Side-chain edits in a minibinder against a bacterial flavodoxin-like domain

The site on this bacterial flavodoxin-like domain-containing protein poses a problem of mixed chemistry. Nonpolar side chains that need shielding from water lie beside a helix rich in lysine and glutamate, where opposite charges sit close together. The 81-residue minibinder meets this surface with two helices. All structures and outcomes here come from computational prediction and may differ from real binding.

Target sequence: MNKVNIVYYTFTGNTLRMVKAFEKGLQEAGVPFKSYSVVELKNDDEAFDCEILALASPANQTEAIEKEYFQPFMKRNAERFKDKKIYLFGTFGWGTGLYMSHWIKEVEELGAKIVELPMACKGSPNSETKEKLQEIAKKIATM

Starting binder sequence: NEEEKPLDYADAVVLLVAAQELLGDGPSKEQRKAFEAFYEEVRKAVKAGTITRKEFEKKKAELAKELARIREREREREREQ

Computed backbone of the complex, before any changes:
Amino acid sequence: MNKVNIVYYTFTGNTLRMVKAFEKGLQEAGVPFKSYSVVELKNDDEAFDCEILALASPANQTEAIEKEYFQPFMKRNAERFKDKKIYLFGTFGWGTGLYMSHWIKEVEELGAKIVELPMACKGSPNSETKEKLQEIAKKIATM
Amino acid sequence: NEEEKPLDYADAVVLLVAAQELLGDGPSKEQRKAFEAFYEEVRKAVKAGTITRKEFEKKKAELAKELARIREREREREREQ
Repeated sequence: MNKVNIVYYTFTGNTLRMVKAFEKGLQEAGVPFKSYSVVELKNDDEAFDCEILALASPANQTEAIEKEYFQPFMKRNAERFKDKKIYLFGTFGWGTGLYMSHWIKEVEELGAKIVELPMACKGSPNSETKEKLQEIAKKIATM
Repeated sequence: NEEEKPLDYADAVVLLVAAQELLGDGPSKEQRKAFEAFYEEVRKAVKAGTITRKEFEKKKAELAKELARIREREREREREQ
């Protein structure tokens, strides 16, 4: 069983709804987890104290993750991602989910190990997206 | 040839966002189940590095045909009520 921490940003609540679905899957798997809002995070060491780190960010427009809190979080912790097991998810308002493709390439260049296919959804997560996130969380917890 | 390279996660995410559009608004339980099977098959293949862009497009086309068959059966049931 894997300890899983979550670092997230949410503005309209769509990303938080995805986080809650993911947490429900972790809870059902019975694994320890902690969630951190990147806005309120005071000590990055606490967030990284896990076997798998889930990162959840909405898009900033169409091509990048959220710029005020999440981009700086990634930058100041860049060296911590080498060989770190991670999972990525989030939501975008318009476009094709390209921001997630760019984010995936960025973390892979940092040396991170993405443990499962990342998920990007357009707008608010529907019931299918929430169910899939719960199932992915269970897979991650028990891999 | 880019169509013959195995898909990575960065490619697959965008392709699956586009494939989600085949499901449309308010999909039936049978339509959702068909998409879920497709999604799981692709997810496993991408993780294993065993699916190319060409193979993905073939599977997507097969899903579109399956969804069309499901929708026709659902329309027939509605007319018979």

Each round makes an edit to the incumbent, the best binder so far, which is initially the starting design.

Round 1. With isoleucine in place of Arg43, on the binder's second helix, predicted binding trails that of the incumbent by a wide margin. The arginine lies against the target's Glu116, Leu117 and Lys139 and forms a salt bridge with Glu116. The variant cannot be placed with confidence, but a short, uncharged side chain probably cannot supply that combination of reach and charge.

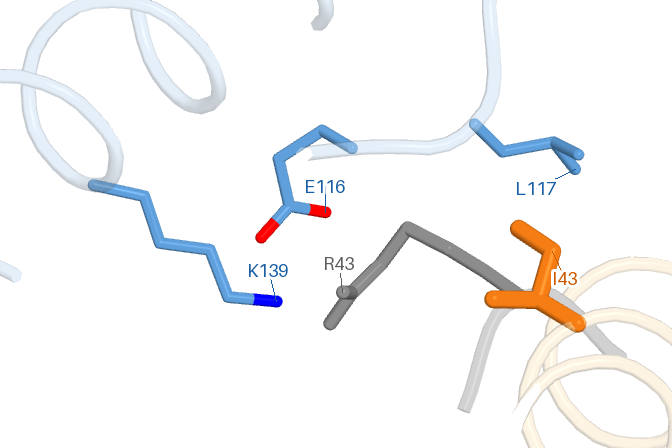
Isoleucine (orange) in place of Arg43 (gray), with target residues Glu116, Leu117 and Lys139 in blue. Each close-up shows one of several predicted models, with close polar atoms joined by dashes; a bond that most other predictions lack is treated as absent in the text.

Round 2. With leucine in place of Tyr39, also on the second helix, predicted affinity is much lower than the incumbent's. The tyrosine rests on the target's Lys132, whereas leucine makes no lasting contact, and the binder's Arg43 stops packing against the target's Glu116. Leucine may be too short to cross the gap.

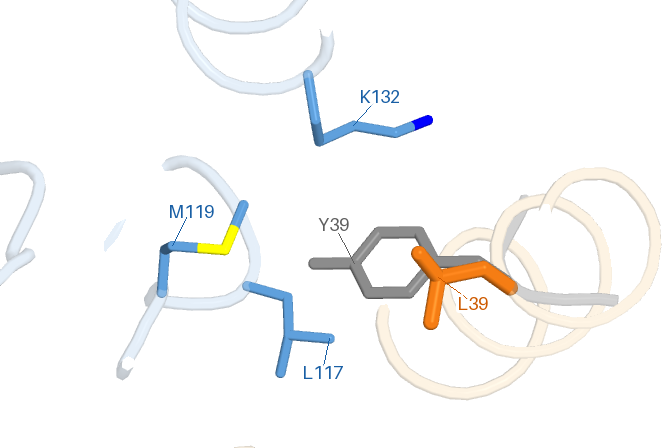
Leucine in place of Tyr39, with the target's Leu117, Met119 and Lys132.

Round 3. Leucine in place of Ala10, on the first helix, shifts predicted binding very unfavorably. The alanine nestles against the target's Ser101, Ile104 and Lys105, close enough for a backbone hydrogen bond to Ser101. No reliable arrangement emerges for the variant, suggesting that leucine is too bulky for this close approach.

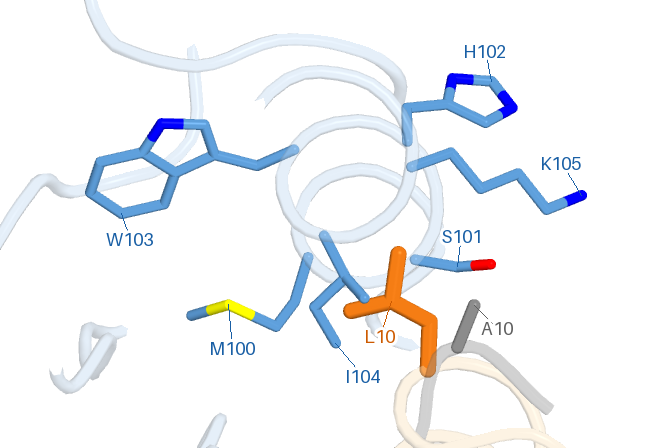
Leucine in place of Ala10, laid onto the earlier design's pose, with target residues including Ser101, Ile104 and Lys105.

Round 4. Valine in place of Glu36, on the second helix, has an essentially neutral influence on predicted binding. The glutamate sits near the like charge of the target's Glu135; valine removes that pairing and touches the target's Glu128. Relieving the repulsion is apparently insufficient, and the incumbent stays.

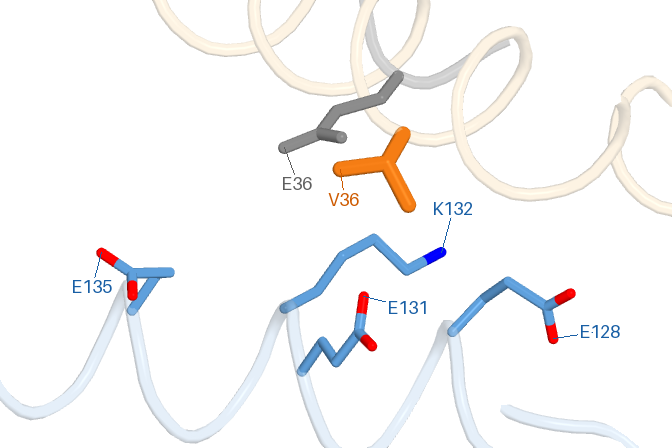
Valine in place of Glu36, with the target's Glu128, Glu131, Lys132 and Glu135.

Round 5. With tyrosine in place of Glu36, the modelled association is stronger than in the incumbent. Tyrosine also removes the like charge, and it both lies against the target's Glu128 and hydrogen-bonds to Thr129. An uncharged side chain able to hydrogen-bond may suit this polar helix. The gain comes although the binder's Glu40 loses its salt bridge to the target's Lys139, and the binder's Lys47 its hydrogen bond to the target's Val115 backbone. Tyr36 is carried forward.

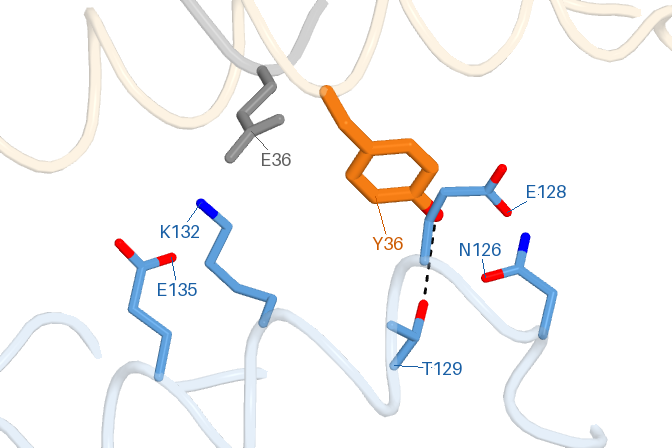
Tyrosine in place of Glu36, with target residues including Glu128, Thr129 and Glu135.

Round 6. With aspartate in place of Glu40, on the second helix, predicted binding resembles that of the incumbent. The shorter acid keeps the salt bridge to the target's Lys132 and is no longer near Glu135, while the binder's Lys47 regains its hydrogen bond. Either acid seems to serve, and Glu40 stays.

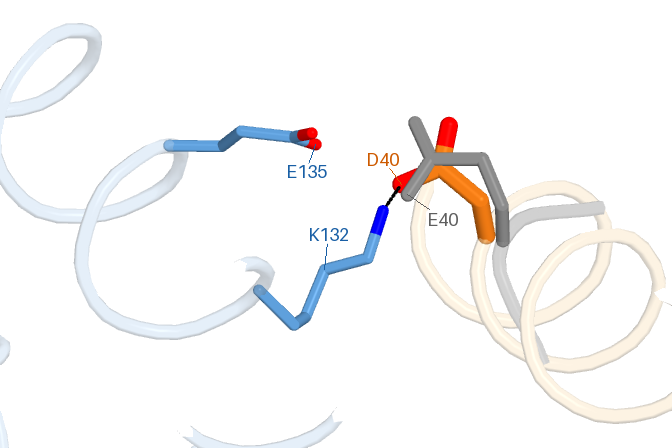
Aspartate in place of Glu40, with the target's Lys132 and Glu135.

Round 7. With leucine in place of Ala10, now alongside Tyr36, predicted affinity is far below the incumbent's. The alanine's snug fit against the target's Ser101, Ile104 and Lys105 again gives way to an uncertain placement. The change on the second helix does not appear to offset crowding at the first.

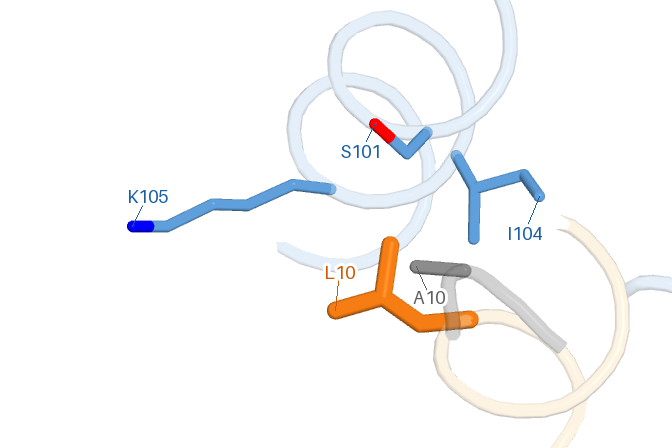
Leucine in place of Ala10, with the target's Ser101, Ile104 and Lys105.

Round 8. Serine in place of Tyr36 leaves predicted binding about where it was. Tyrosine's contacts with the target's Glu128 and Thr129 are exchanged for a hydrogen bond to Lys132. Elsewhere, the binder's Val17 reaches the target's Ala120, and the binder's Lys47 recovers its hydrogen bond. Serine and tyrosine share a hydroxyl that valine lacks, so hydrogen bonding may matter more here than ring size. Tyr36 remains.

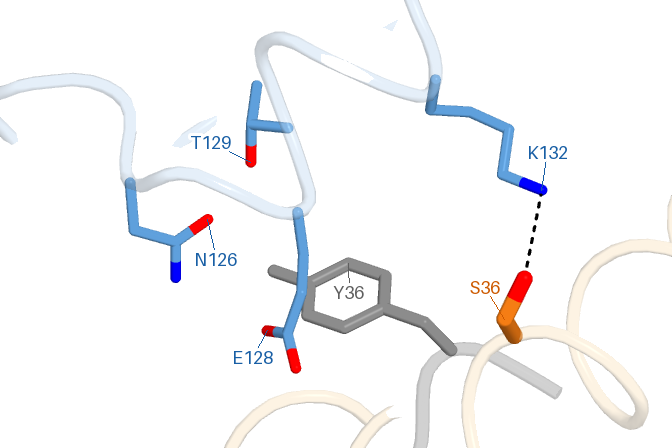
Serine in place of Tyr36, with the target's Asn126, Glu128, Thr129 and Lys132.

Round 9. Serine in place of Ala10 has little influence on predicted binding. It preserves the backbone hydrogen bond to the target's Ser101 and the packing against Ser101, Ile104 and Lys105. Taken with leucine, this suggests a limit on size that still admits a small polar group. Ala10 is kept.

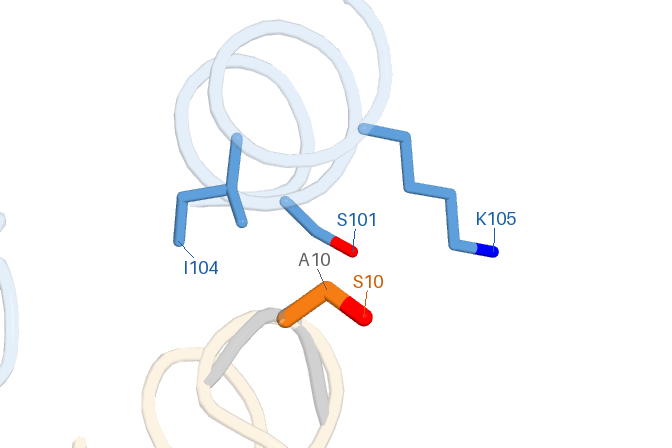
Serine in place of Ala10, with the target's Ser101, Ile104 and Lys105.

Round 10. With methionine in place of Val13, on the first helix, the modelled association is much weaker than in the incumbent. The valine fits against the target's nonpolar Met100, Ile104 and Pro118, while the variant has no dependable placement. Methionine is also hydrophobic, so its extra length is the likelier difficulty.

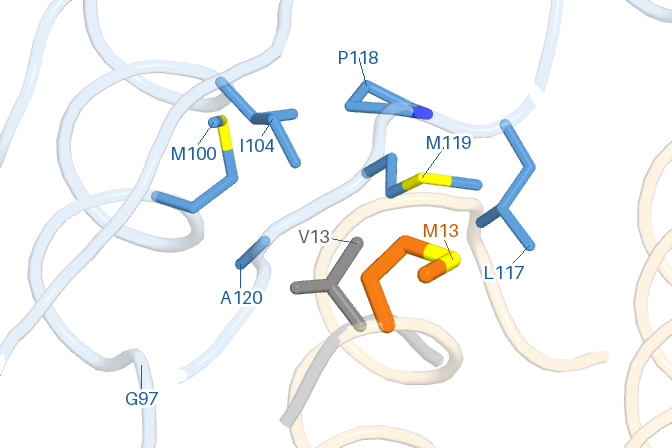
Methionine in place of Val13, laid onto the earlier design's pose, with target residues including Met100, Ile104 and Pro118.

Round 11. With asparagine in place of Val14, the next residue along, predicted binding falls far behind that of the incumbent. Valine only grazes the target's Thr96, Gly97, Leu98 and Ser101, whereas asparagine hydrogen-bonds to Ser101. The binder's Val13 and Lys47 also gain packing, against the target's Leu117 and Glu116 respectively. These contacts do not explain the loss; asparagine's weak preference for helices, or the cost of partly burying an amide, might contribute.

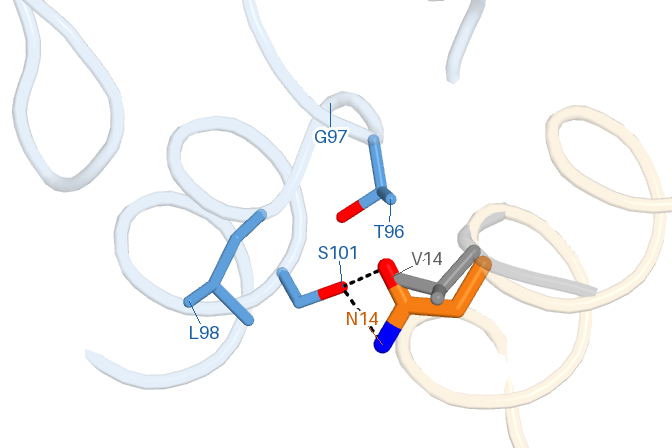
Asparagine in place of Val14, with the target's Thr96, Gly97, Leu98 and Ser101.

Round 12. With phenylalanine in place of Tyr39, predicted affinity is much lower than the incumbent's. Tyrosine here lies against the target's Met119 and Lys132, but phenylalanine meets Leu117 instead, and the binder's Arg43 again loses its packing on the target's Glu116. The hydroxyl may help position the ring, although no hydrogen bond from it is evident.

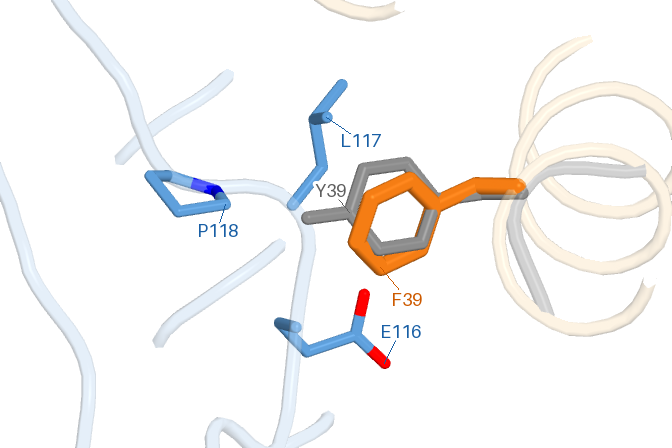
Phenylalanine in place of Tyr39, with the old binder laid onto the new pose and the target's Glu116, Leu117 and Pro118 drawn.

Round 13. Histidine in place of Tyr39 shifts predicted binding unfavorably. The smaller ring only brushes the target's Leu117, Met119 and Lys132, where tyrosine packs against the latter two. The penalty is milder than with leucine or phenylalanine, perhaps because histidine retains some polarity while lacking tyrosine's reach.

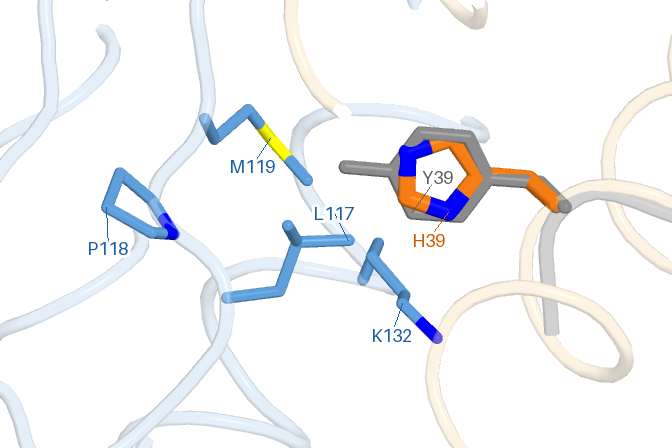
Histidine in place of Tyr39, with the target's Leu117, Pro118, Met119 and Lys132.

Round 14. Isoleucine in place of Tyr9, on the first helix, strongly disfavors predicted binding. The tyrosine spans the target's Ile104 and the loop residues Ile114, Glu116, Leu117 and Pro118; isoleucine retains only Ile104 and Pro118. The binder's Val13 picks up the target's Leu117, but binder residues Ala10 and Arg43 lose, respectively, the hydrogen bond to the target's Ser101 and the packing on its Lys139. A broad ring seems necessary to cover this patch.

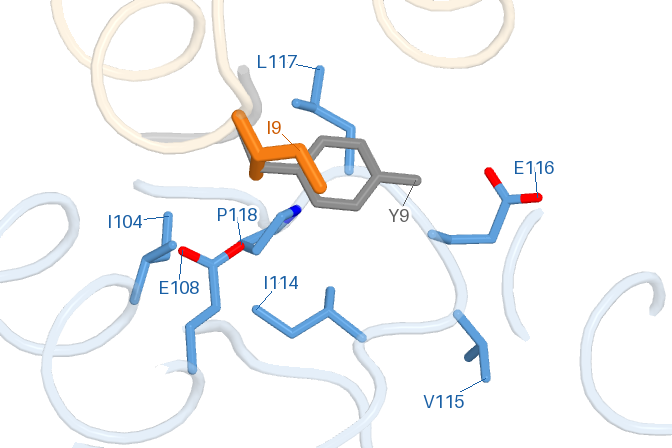
Isoleucine in place of Tyr9, with target residues including Ile104, Ile114, Glu116, Leu117 and Pro118.

Round 15. With leucine in place of Val13, the modelled association is far weaker than in the incumbent. Valine's fit against the target's Met100, Ile104 and Pro118 is replaced by an unresolved binding mode, as with methionine. Even one added carbon may be more than this space accepts.

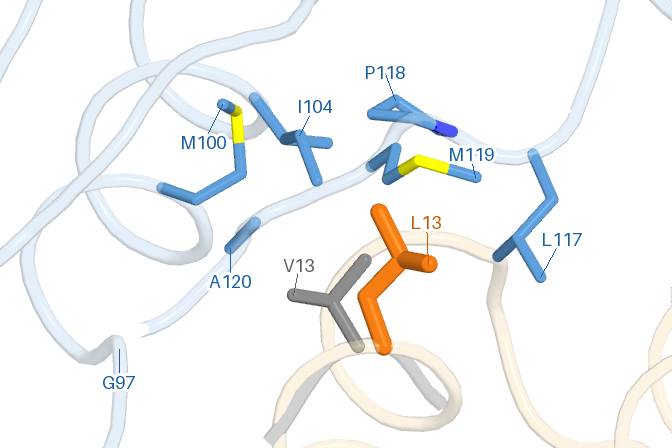
Leucine in place of Val13, laid onto the earlier design's pose, with target residues including Met100, Ile104 and Pro118.

Round 16. With tryptophan in place of Arg32, on the second helix, predicted binding surpasses that of the incumbent. Arginine packs against the target's Glu128 and forms a salt bridge with it; tryptophan gives up the charge pair but covers both Glu128 and Asn126. The binder's Tyr36 also settles against the target's Thr129 and Lys132, and the binder's Lys47 regains its hydrogen bond. Reaching Asn126 and seating the neighbors more closely may outweigh the lost salt bridge. Trp32 is carried forward.

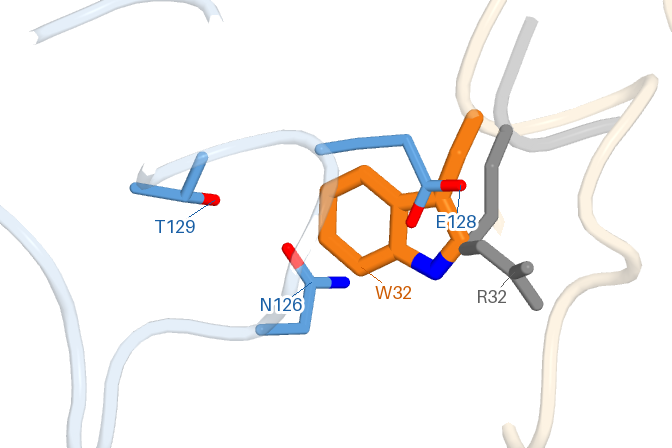
Tryptophan in place of Arg32, with the target's Asn126, Glu128 and Thr129.

Round 17. With serine in place of Trp32, predicted affinity is about the same as the incumbent's. Serine still touches the target's Glu128 and hydrogen-bonds to Asn126, where the indole had packed. Engaging Asn126 by either means may therefore count for more than bulk. Trp32 stays.

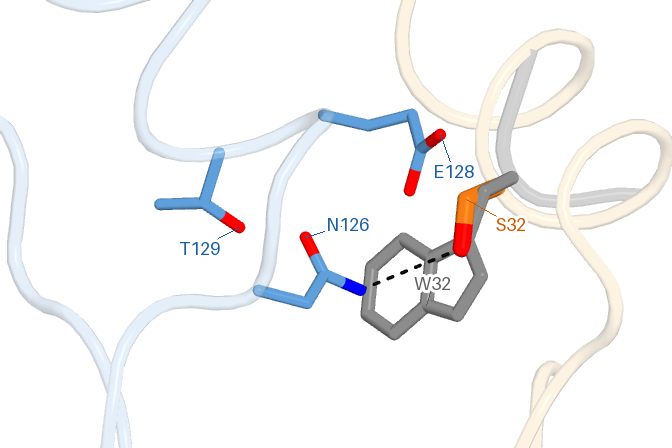
Serine in place of Trp32, with the target's Asn126, Glu128 and Thr129.

Round 18. Phenylalanine in place of Tyr9 leaves predicted binding essentially unchanged. It retains the packing against the target's Ile104, Ile114, Glu116, Leu117 and Pro118. The hydroxyl thus appears dispensable here, unlike at binder position 39. Tyr9 is kept.

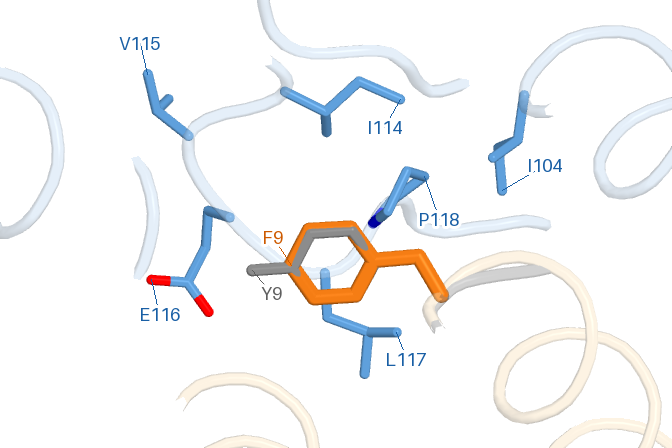
Phenylalanine in place of Tyr9, with target residues including Ile104, Ile114, Glu116, Leu117 and Pro118.

The best design overall is the round 16 variant, with tryptophan in place of Arg32 and tyrosine in place of Glu36. Its interface is modelled with confidence, and its predicted binding is far better than that of the starting design.

Final binder sequence: NEEEKPLDYADAVVLLVAAQELLGDGPSKEQWKAFYAFYEEVRKAVKAGTITRKEFEKKKAELAKELARIREREREREREQ

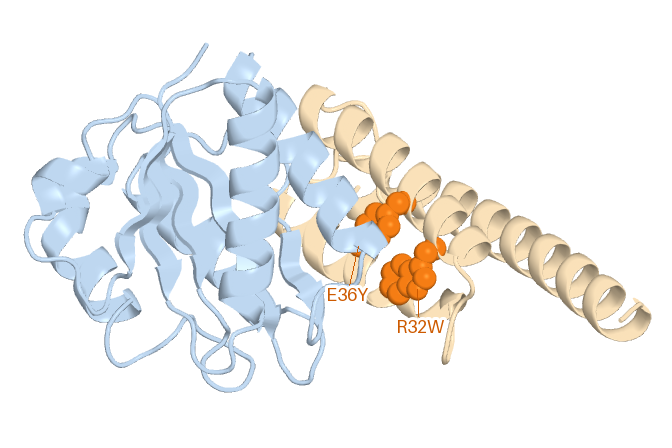
The final complex, with the target in pale blue, the binder in pale orange and the edited side chains, Trp32 and Tyr36, as orange spheres.

On the binder's first helix, the predictions favor a close fit to the target's largely nonpolar patch: an aromatic ring at position 9, alanine or serine at 10, and valine at 13 and 14. They disfavor larger hydrophobic side chains at 10 and 13, isoleucine at 9 and asparagine at 14. The binder's Val17 also touches the target's Phe92 and Thr96, but is untested.

On the second helix, the predictions favor keeping Tyr39 and Arg43, which do poorly under every replacement tried. Either acid at binder position 40 pairs with the target's Lys132, and the binder's untested Lys47 pairs with the target's Glu116. The predicted gains lie at binder positions 32 and 36, where uncharged side chains that engage the target from Asn126 to Lys132 are preferred to the original charged ones: tryptophan or serine at 32, and tyrosine or serine at 36.